The target was cobalt-precorrin-5B (C(1))-methyltransferase from a Gammaproteobacteria bacterium.

Target sequence, possibly a single domain of the protein: MPIPRLSLVGGFGKISKLAAGHLDLHSRHSRVDLPLLAVEAAALGADAILQEAMRAANTSQQALALAHAAGLPLGERICMMARDQALTIVPPAVTVEVWAIDREGQPVGYAGFAHGIVKLNHEGNNDGDE

Starting nanobody (VHH), numbered sequentially along the chain: DVQLQASGGGSVQAGGSLRLSCVASQNIFEFLIMGWYRQVPGSQRERVALITNENPFYAGSVEGRFTISRDNAKNSIYLQMNNLKPEDSAVYYCRADNPDGYWGQGTQVTVSS

Backbone model:
């Protein structure tokens, strides 16, 4: 039987690595890529001072909390990016959702189920990301 | 509803110092981000300093001259402004973020050459 749906649930740090395209379970860095988070916050409207504060954070969860305190939906944006990465790997019939959680298991980001886009100019299902 | 009251503005010669204060109506430990903005007439407000529970951050134009600090026991933040320049003249506003932002009333700073 095919599995039509895949739910990815992980700590925000691991979801951020997936969002950046890192599929390696062993990171080359002991810390999450805080510059990536600052760049994505800038795309959401973060000023330069907030971006600096995020880059200086000790953990990805601290950087996320700064963005959320400023009203920027960074958790959702990172989950959408991670979903897009996962969709490049799964079969086209499979839909993917992504949940990011904090250390207490509380949701900090969500991207709902979407289909993969494969060979957009020839055979792709053009679902999910429009 | 959060109320913020900023004070400490005034007139000073270039090279002088001023200290701004901002008192909140409730415990400021509830706000992960607090900061100071300034506005020159006809321009948008710009952030000059931000403080989290742990660290201060500054715009490049004021770094090394301004110091933001936080006193949770007094529900206050401060901006110590040293070596003031005429381009620092503006109305200064404090702000606290709890996704919704709360502004204080402005306090005028005027630096004469």
């Amino acid at each position: 039987m095919p599995i039509p749906r895949l739910s990815l649930v992980g700590g925000f740090g691991k979801i951020s690595k997936l969002a950046a395209g890192h599929l390696d379970l062993h990171s080359r860095h002991s810390r999450v890529d805080l510059p990536l988070l600052a760049v994505e916050a800038a795309a959401l409207g973060a000023d330069a001072i907030l971006q600096e504060a995020m880059r200086a954070a000790n953990t990805s969860q601290q950087a996320l909390a700064l963005a959320h305190a400023a009203g920027l939906p960074l958790g959702e944006r990172i989950c959408m990016m991670a979903r897009d990465q996962a969709l490049t790997i799964v079969p086209p019939a499979v839909t993917v959702e992504v949940w990011a959680i904090d250390r207490e298991g509380q949701p900090v980001g969500y991207a709902g189920f979407a289909h993969g886009i494969v060979k957009l100019n020839h055979e792709g299902n053009n679902d999910g990301d429009e | 509803d959060v109320q913020l009251q900023a004070s400490g503005g005034g007139s000073v010669q270039a090279g002088g110092s001023l200290r701004l204060s901002c008192v909140a109506s409730q415990n400021i430990f509830e706000f992960l981000i607090m900061g100071w903005y300034r506005q020159v007439p006809g321009s948008q407000r710009e952030r000059v300093a931000l403080i989290t529970n742990e660290n201060p951050f500054y715009a490049g134009s004021v770094e090394g001259r301004f110091t933001i600090s936080r006193d949770n026991a007094k529900n206050s933040i401060y901006l110590q402004m040293n070596n003031l320049k005429p381009e620092d003249s503006a109305v200064y506003y404090c702000r606290a973020d709890n996704p919704d932002g709360y502004w204080g009333q402005g306090t005028q700073v005027t630096v004469s050459s």

All structures and binding effects described here were predicted computationally, and none was measured.

## Variant 1: Met34Leu+Pro56Ala

Met34Leu+Pro56Ala changed one binder residue in CDR1 and one in CDR2, neither of which had a steady contact with the target. With these mutations, the binder likely ranked above the starting design.

Leu34 and Ala56 made no steady contact either, so the interface did not explain the gain. An indirect effect was plausible, since both sat beside binder residues that did touch the target, Ile33 and Phe57. The contribution of each mutation was unknown, and the pair was carried forward as the parent sequence, meaning the best design so far.

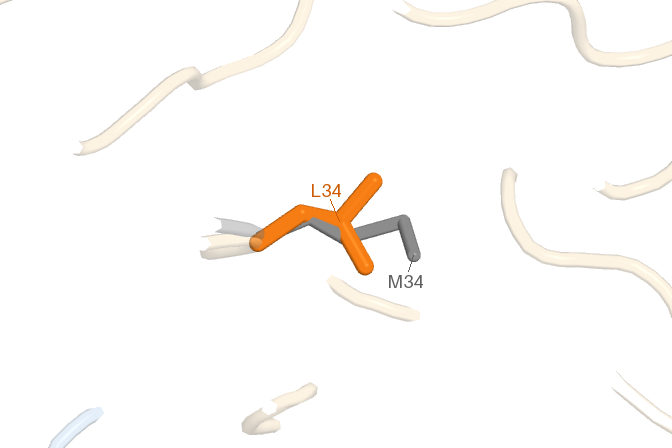
Met34Leu is shown with no target residue near enough to draw; in the close-ups, the old side chain is gray, the new one orange and target residues blue. The close-ups each come from a single predicted structure, whose polar contacts are dashed; a bond that most other predictions lack is treated as absent in the text.

## Variant 2: Leu50Ile

Leu50Ile altered a CDR2 residue that rested against Ile49 and Leu50 on a target helix. With isoleucine swapped in, the design ended up a weaker predicted binder than the parent sequence.

Ile50 still reached target Ile49 but lost target Leu50, and binder Leu32 also lost its contact with target Leu66. Isoleucine is as hydrophobic as leucine but branches closer to the backbone, which suggested that this patch was sensitive to side-chain shape. Leucine was retained.

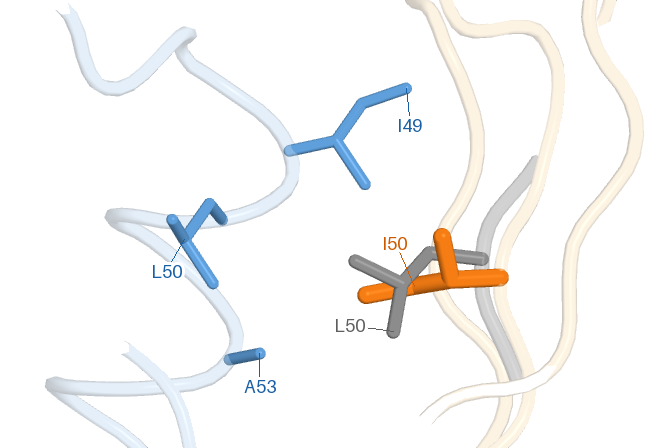
Leu50Ile is shown with target Ile49, Leu50 and Ala53.

## Variant 3: Phe57Tyr

Phe57Tyr added a hydroxyl to a CDR2 ring that lay against target Glu52, Ala53 and Ala56, further along the same helix. Once the mutation was made, the predicted interaction was severely undermined.

The variant could not be placed on the target with confidence, so it had no reliable contacts to inspect. Small alanine side chains let a flat ring lie close to a helix, and that snug fit may have left the hydroxyl without room or a hydrogen-bonding partner. Phenylalanine stayed.

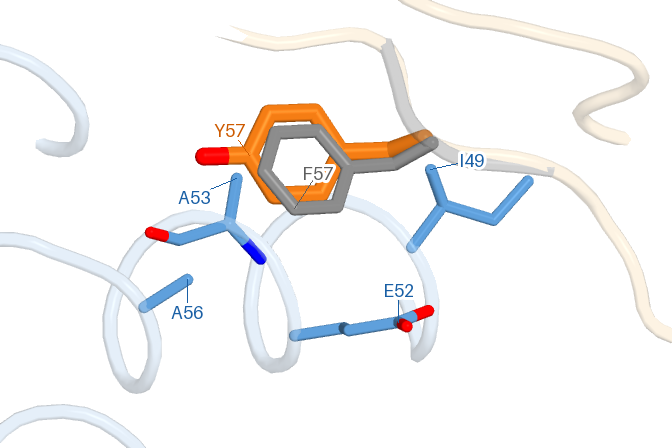
Phe57Tyr is laid onto the earlier design's pose beside target Ile49, Glu52, Ala53 and Ala56.

## Variant 4: Phe57Leu+Ala59Pro

Phe57Leu+Ala59Pro replaced the same ring, along with a nearby CDR2 alanine that only grazed target Ile49. The pair was evaluated for its effect on binding, and the prediction was strongly unfavorable.

No dependable binding geometry emerged. Leucine may have covered target Glu52, Ala53 and Ala56 less well than the ring did, while proline could have constrained the binder's backbone. Either mutation might have caused the drop, and neither was kept.

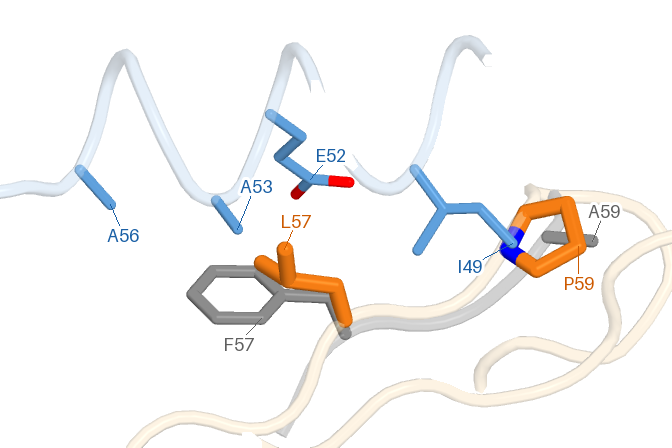
Phe57Leu+Ala59Pro is superimposed on the earlier design's pose with target Ile49, Glu52, Ala53 and Ala56.

## Variant 5: Leu32Ile+Asp97Glu

Leu32Ile+Asp97Glu involved a second helical stretch of the target. Leu32 in CDR1 sat against target Ala65, Leu66 and Ala69, and Asp97 in CDR3 brushed Ala69. With both mutations, the binder likely ranked above the parent sequence.

In this model Ile32 held only target Ala69, while Glu97 lightly touched Ala69 and Ala70. Glutamate kept the negative charge and added reach, which may have suited the edge of the interface. These small shifts did not clearly account for the improvement, and neither mutation could be credited alone. Both entered the parent sequence.

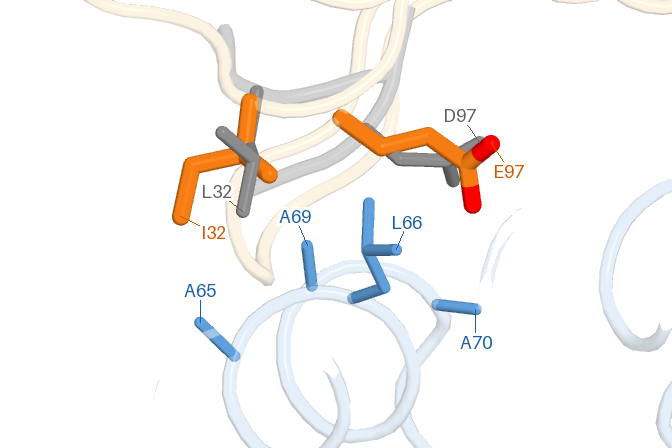
Leu32Ile+Asp97Glu is shown with target Ala65, Leu66, Ala69 and Ala70.

## Variant 6: Phe57Tyr

Phe57Tyr was applied to the updated parent sequence, in which the ring still lay on target Glu52, Ala53 and Ala56. Swapping in tyrosine left a far weaker predicted binder.

Again the bound position was uncertain. The changes in CDR1 and CDR3 had not made the hydroxyl acceptable, which pointed to a local requirement at position 57. The parent sequence was unchanged.

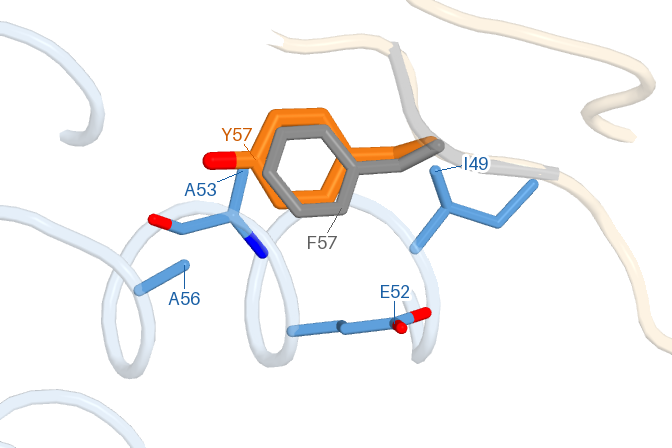
Phe57Tyr is overlaid on the earlier design's pose next to target Ile49, Glu52, Ala53 and Ala56.

## Variant 7: Tyr58His+Pro99Ile

Tyr58His+Pro99Ile replaced a CDR2 tyrosine that skimmed target Ile49 and Glu52, and a CDR3 proline that pressed against target Ala69. Once these mutations were made, the modelled interaction was greatly weakened.

His58 kept only a light touch on Ile49, and Ile99 had no steady contact. Elsewhere, binder Ile32 gained target Ala65, Ala59 settled against Ile49, and Glu97 moved onto Ala69, yet these additions did not compensate. A bulky, branched residue at 99 may have fitted poorly beside the helix, although the smaller, more polar ring at 58 could also have been responsible. Both were dropped.

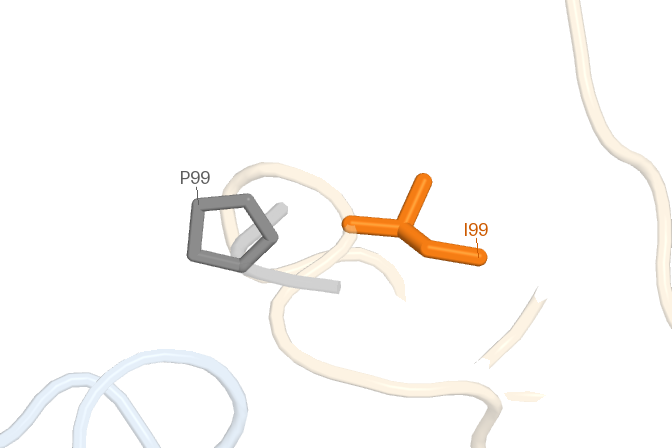
Pro99Ile is shown with the old binder laid onto the new pose and no target residue close enough to draw.

## Variant 8: Glu97Leu

Glu97Leu removed the charge from a CDR3 residue in glancing contact with target Ala69 and Ala70. The computed effect on binding was strongly unfavorable.

The complex could no longer be modelled confidently. Leucine might seem a natural partner for alanines, and the loss of such light contacts did not explain so large a drop. Since both aspartate and glutamate had been compatible with the modelled complex, an acidic or polar side chain may have helped to shape CDR3 or keep its edge solvated. Glu97 remained.

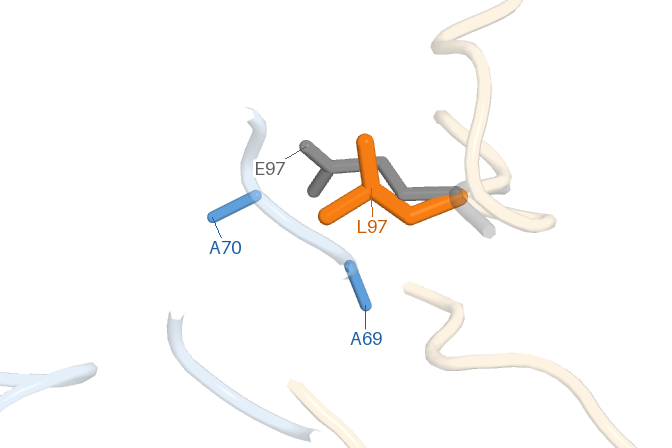
Glu97Leu is placed on the earlier design's pose with target Ala69 and Ala70.

## Variant 9: Pro99Gly

Pro99Gly removed the CDR3 proline ring that leaned on target Ala69. With this mutation, the binder likely ranked above the parent sequence.

Gly99 formed a backbone-to-backbone hydrogen bond with target Ala69. Unlike proline, glycine has an amide hydrogen and wide conformational freedom, and its lack of a side chain probably let the loop come close enough to bond. This reading also fitted the earlier loss of contact with bulky Ile99. Gly99 joined the parent sequence.

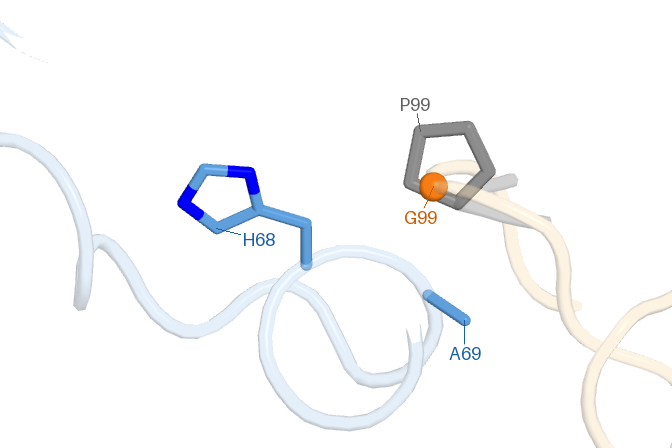
Pro99Gly is shown with target His68 and Ala69.

## Variant 10: Ile32Gln+Ala59Tyr

Ile32Gln+Ala59Tyr changed a CDR1 residue that, in the current parent sequence, lay against target Ala65, Leu66 and Ala69, and a CDR2 residue at the fringe of target Ile49. With the pair swapped in, the design was expected to bind much more weakly.

The prediction gave no trustworthy arrangement of the two proteins. Glutamine would have brought a polar amide to a nonpolar patch, and tyrosine might have crowded Ile49. The two effects could not be separated, and the variant was set aside.

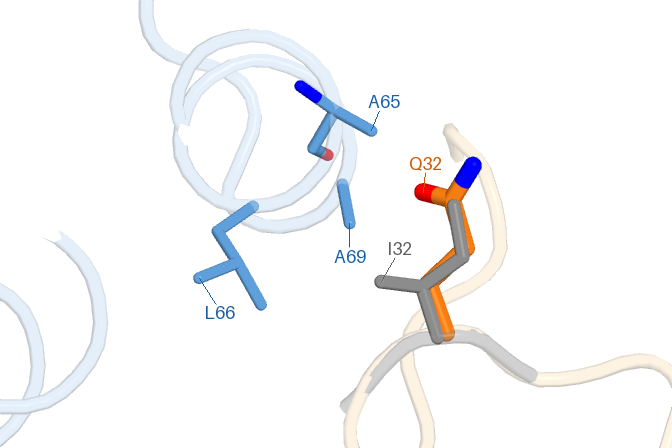
Ile32Gln is laid onto the earlier design's pose with target Ala65, Leu66 and Ala69.

## Variant 11: Leu50Lys

Leu50Lys put a positive charge on the CDR2 residue that contacted target Ile49 and Leu50. Once it was made, the predicted interaction was badly undermined.

The binder had no well-defined placement. Lysine probably paid a cost for burying its charge against hydrocarbon side chains, which offered no compensating partner. Together with the smaller loss from isoleucine, this suggested that position 50 needed both nonpolar character and a leucine-like shape. Leucine was kept.

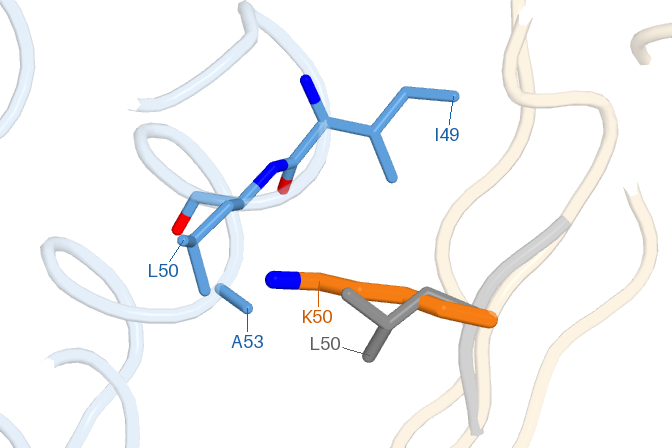
Leu50Lys is superimposed on the earlier design's pose beside target Ile49, Leu50 and Ala53.

## Variant 12: Phe57Tyr+Gly99Ala

Phe57Tyr+Gly99Ala modified the binder's ring on target Glu52, Ala53 and Ala56, and the glycine hydrogen-bonded to target Ala69. The combination was evaluated, and the predicted effect on binding was highly unfavorable.

No reliable complex was obtained. Phe57Tyr alone had produced the same result in earlier backgrounds and was probably sufficient here, so the variant said little about whether position 99 could accept a methyl group. Neither mutation was carried forward.

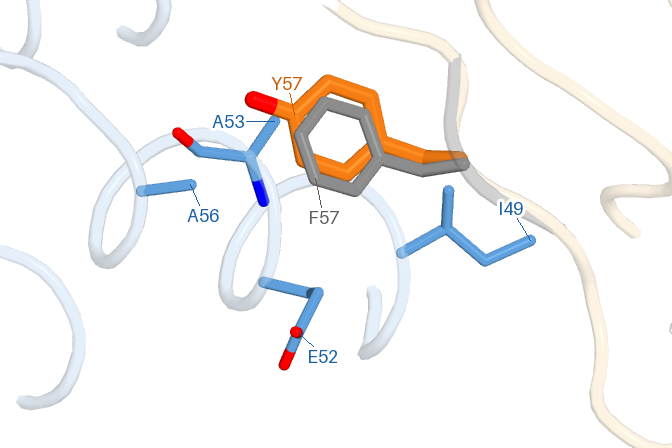
Phe57Tyr is overlaid on the earlier design's pose with target Ile49, Glu52, Ala53 and Ala56.

## Variant 13: Leu50Phe+Phe57Met

Leu50Phe+Phe57Met changed both of the main CDR2 contacts, Leu50 on target Ile49 and Leu50, and Phe57 on target Glu52, Ala53 and Ala56. With these mutations, the binder likely ranked far below the parent sequence.

Its position on the target was unresolved, even though both new residues were hydrophobic. Phenylalanine may have been too large at 50, or flexible methionine a poor substitute for the flat ring at 57. Either way, hydrophobicity alone appeared insufficient along this helix, and the parent sequence stood.

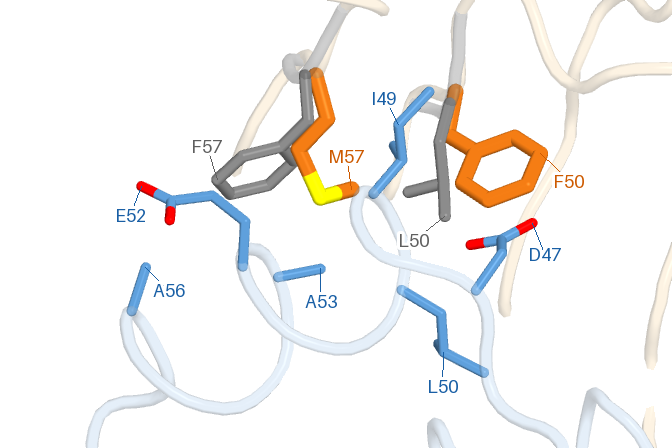
Leu50Phe+Phe57Met is placed on the earlier design's pose with target Asp47, Ile49, Leu50, Glu52, Ala53 and Ala56.

## Variant 14: Ala59Leu

Ala59Leu enlarged the CDR2 residue that grazed target Ile49. With leucine swapped in, the design was predicted to bind about as well as the parent sequence.

Leu59 touched Ile49 just as lightly, suggesting a peripheral position where extra hydrocarbon fitted but added little. This did not establish whether proline or tyrosine would have been tolerated on its own. Alanine was retained.

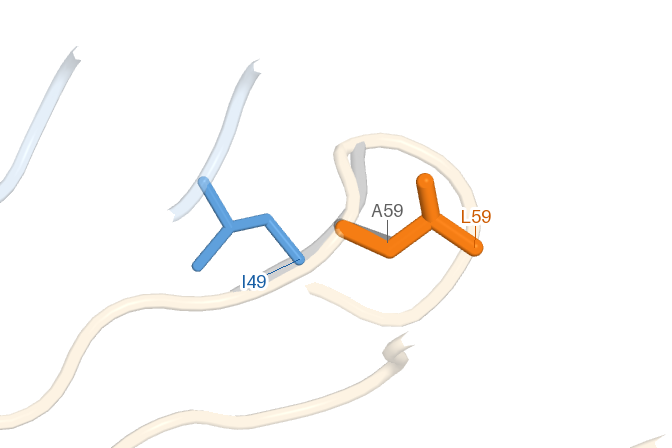
Ala59Leu is shown with target Ile49.

## Variant 15: Phe29Asn+Ile32Leu

Phe29Asn+Ile32Leu replaced a CDR1 phenylalanine with no steady target contact and reverted the isoleucine resting on target Ala65, Leu66 and Ala69. Once both were made, the predicted interaction was preserved at about the level of the parent sequence.

Asn29 stayed off the target, and Leu32 contacted the same residues as Ile32. Unless the mutations offset each other, this patch accepted either isomer. That hinted that Asp97Glu had mattered more in variant 5, though it was never tested alone. The parent sequence was kept.

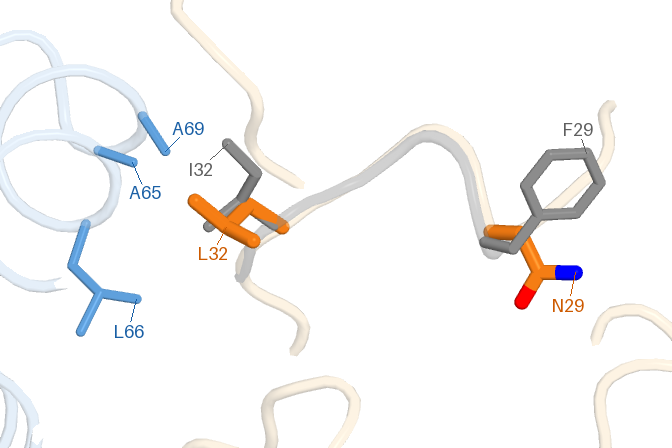
Phe29Asn+Ile32Leu is shown with target Ala65, Leu66 and Ala69.

## The best design and what the target favored

Variant 9 was the best design overall, carrying Leu32Ile+Met34Leu+Pro56Ala+Asp97Glu+Pro99Gly. It ranked far above the starting nanobody in predicted binding, and its interface was modelled with confidence.

Final sequence: DVQLQASGGGSVQAGGSLRLSCVASQNIFEFIILGWYRQVPGSQRERVALITNENAFYAGSVEGRFTISRDNAKNSIYLQMNNLKPEDSAVYYCRAENGDGYWGQGTQVTVSS

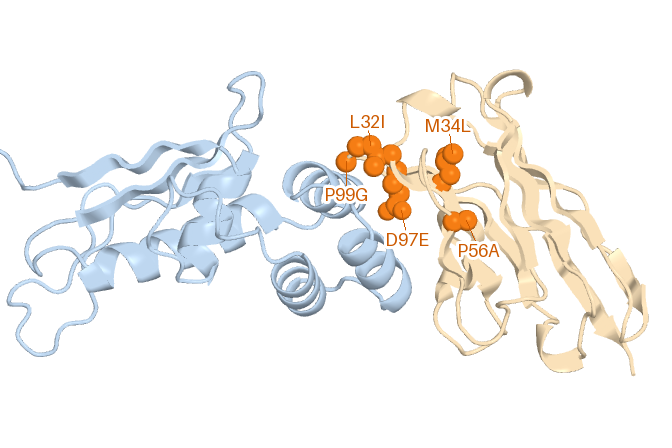
The whole final complex is shown with the target in pale blue, the binder in pale orange and side chains that differ from the start as orange spheres.

The predictions favored closely fitted nonpolar side chains against two helical stretches of the target. On the first, binder Leu50 covered target Ile49 and Leu50, and binder Phe57 covered target Glu52, Ala53 and Ala56. Every variant that altered either binder position ranked lower. Framework Arg47, which was never varied, contacted target Ile49 and formed a salt bridge with Asp47 in the adjoining target loop.

On the second stretch, the models favored isoleucine or leucine at binder position 32, facing target Ala65, Leu66 and Ala69, beside the untested Ile33 on Leu66 and Ala69. In CDR3 they favored glycine at 99, for its backbone hydrogen bond to target Ala69, and an acidic residue at 97. Binder Leu34 and Ala56 helped as a pair without steady contact, while positions 29 and 59 appeared to offer some latitude.

The clearest mutations to avoid, according to the predictions, were Phe57Tyr, Leu50Lys, Glu97Leu and, less severely, Leu50Ile. Gln32, Phe50, Leu57, Met57, His58, Pro59, Tyr59, Ile99 and Ala99 appeared in the binder only in unfavorable pairs, so their individual effects remained uncertain.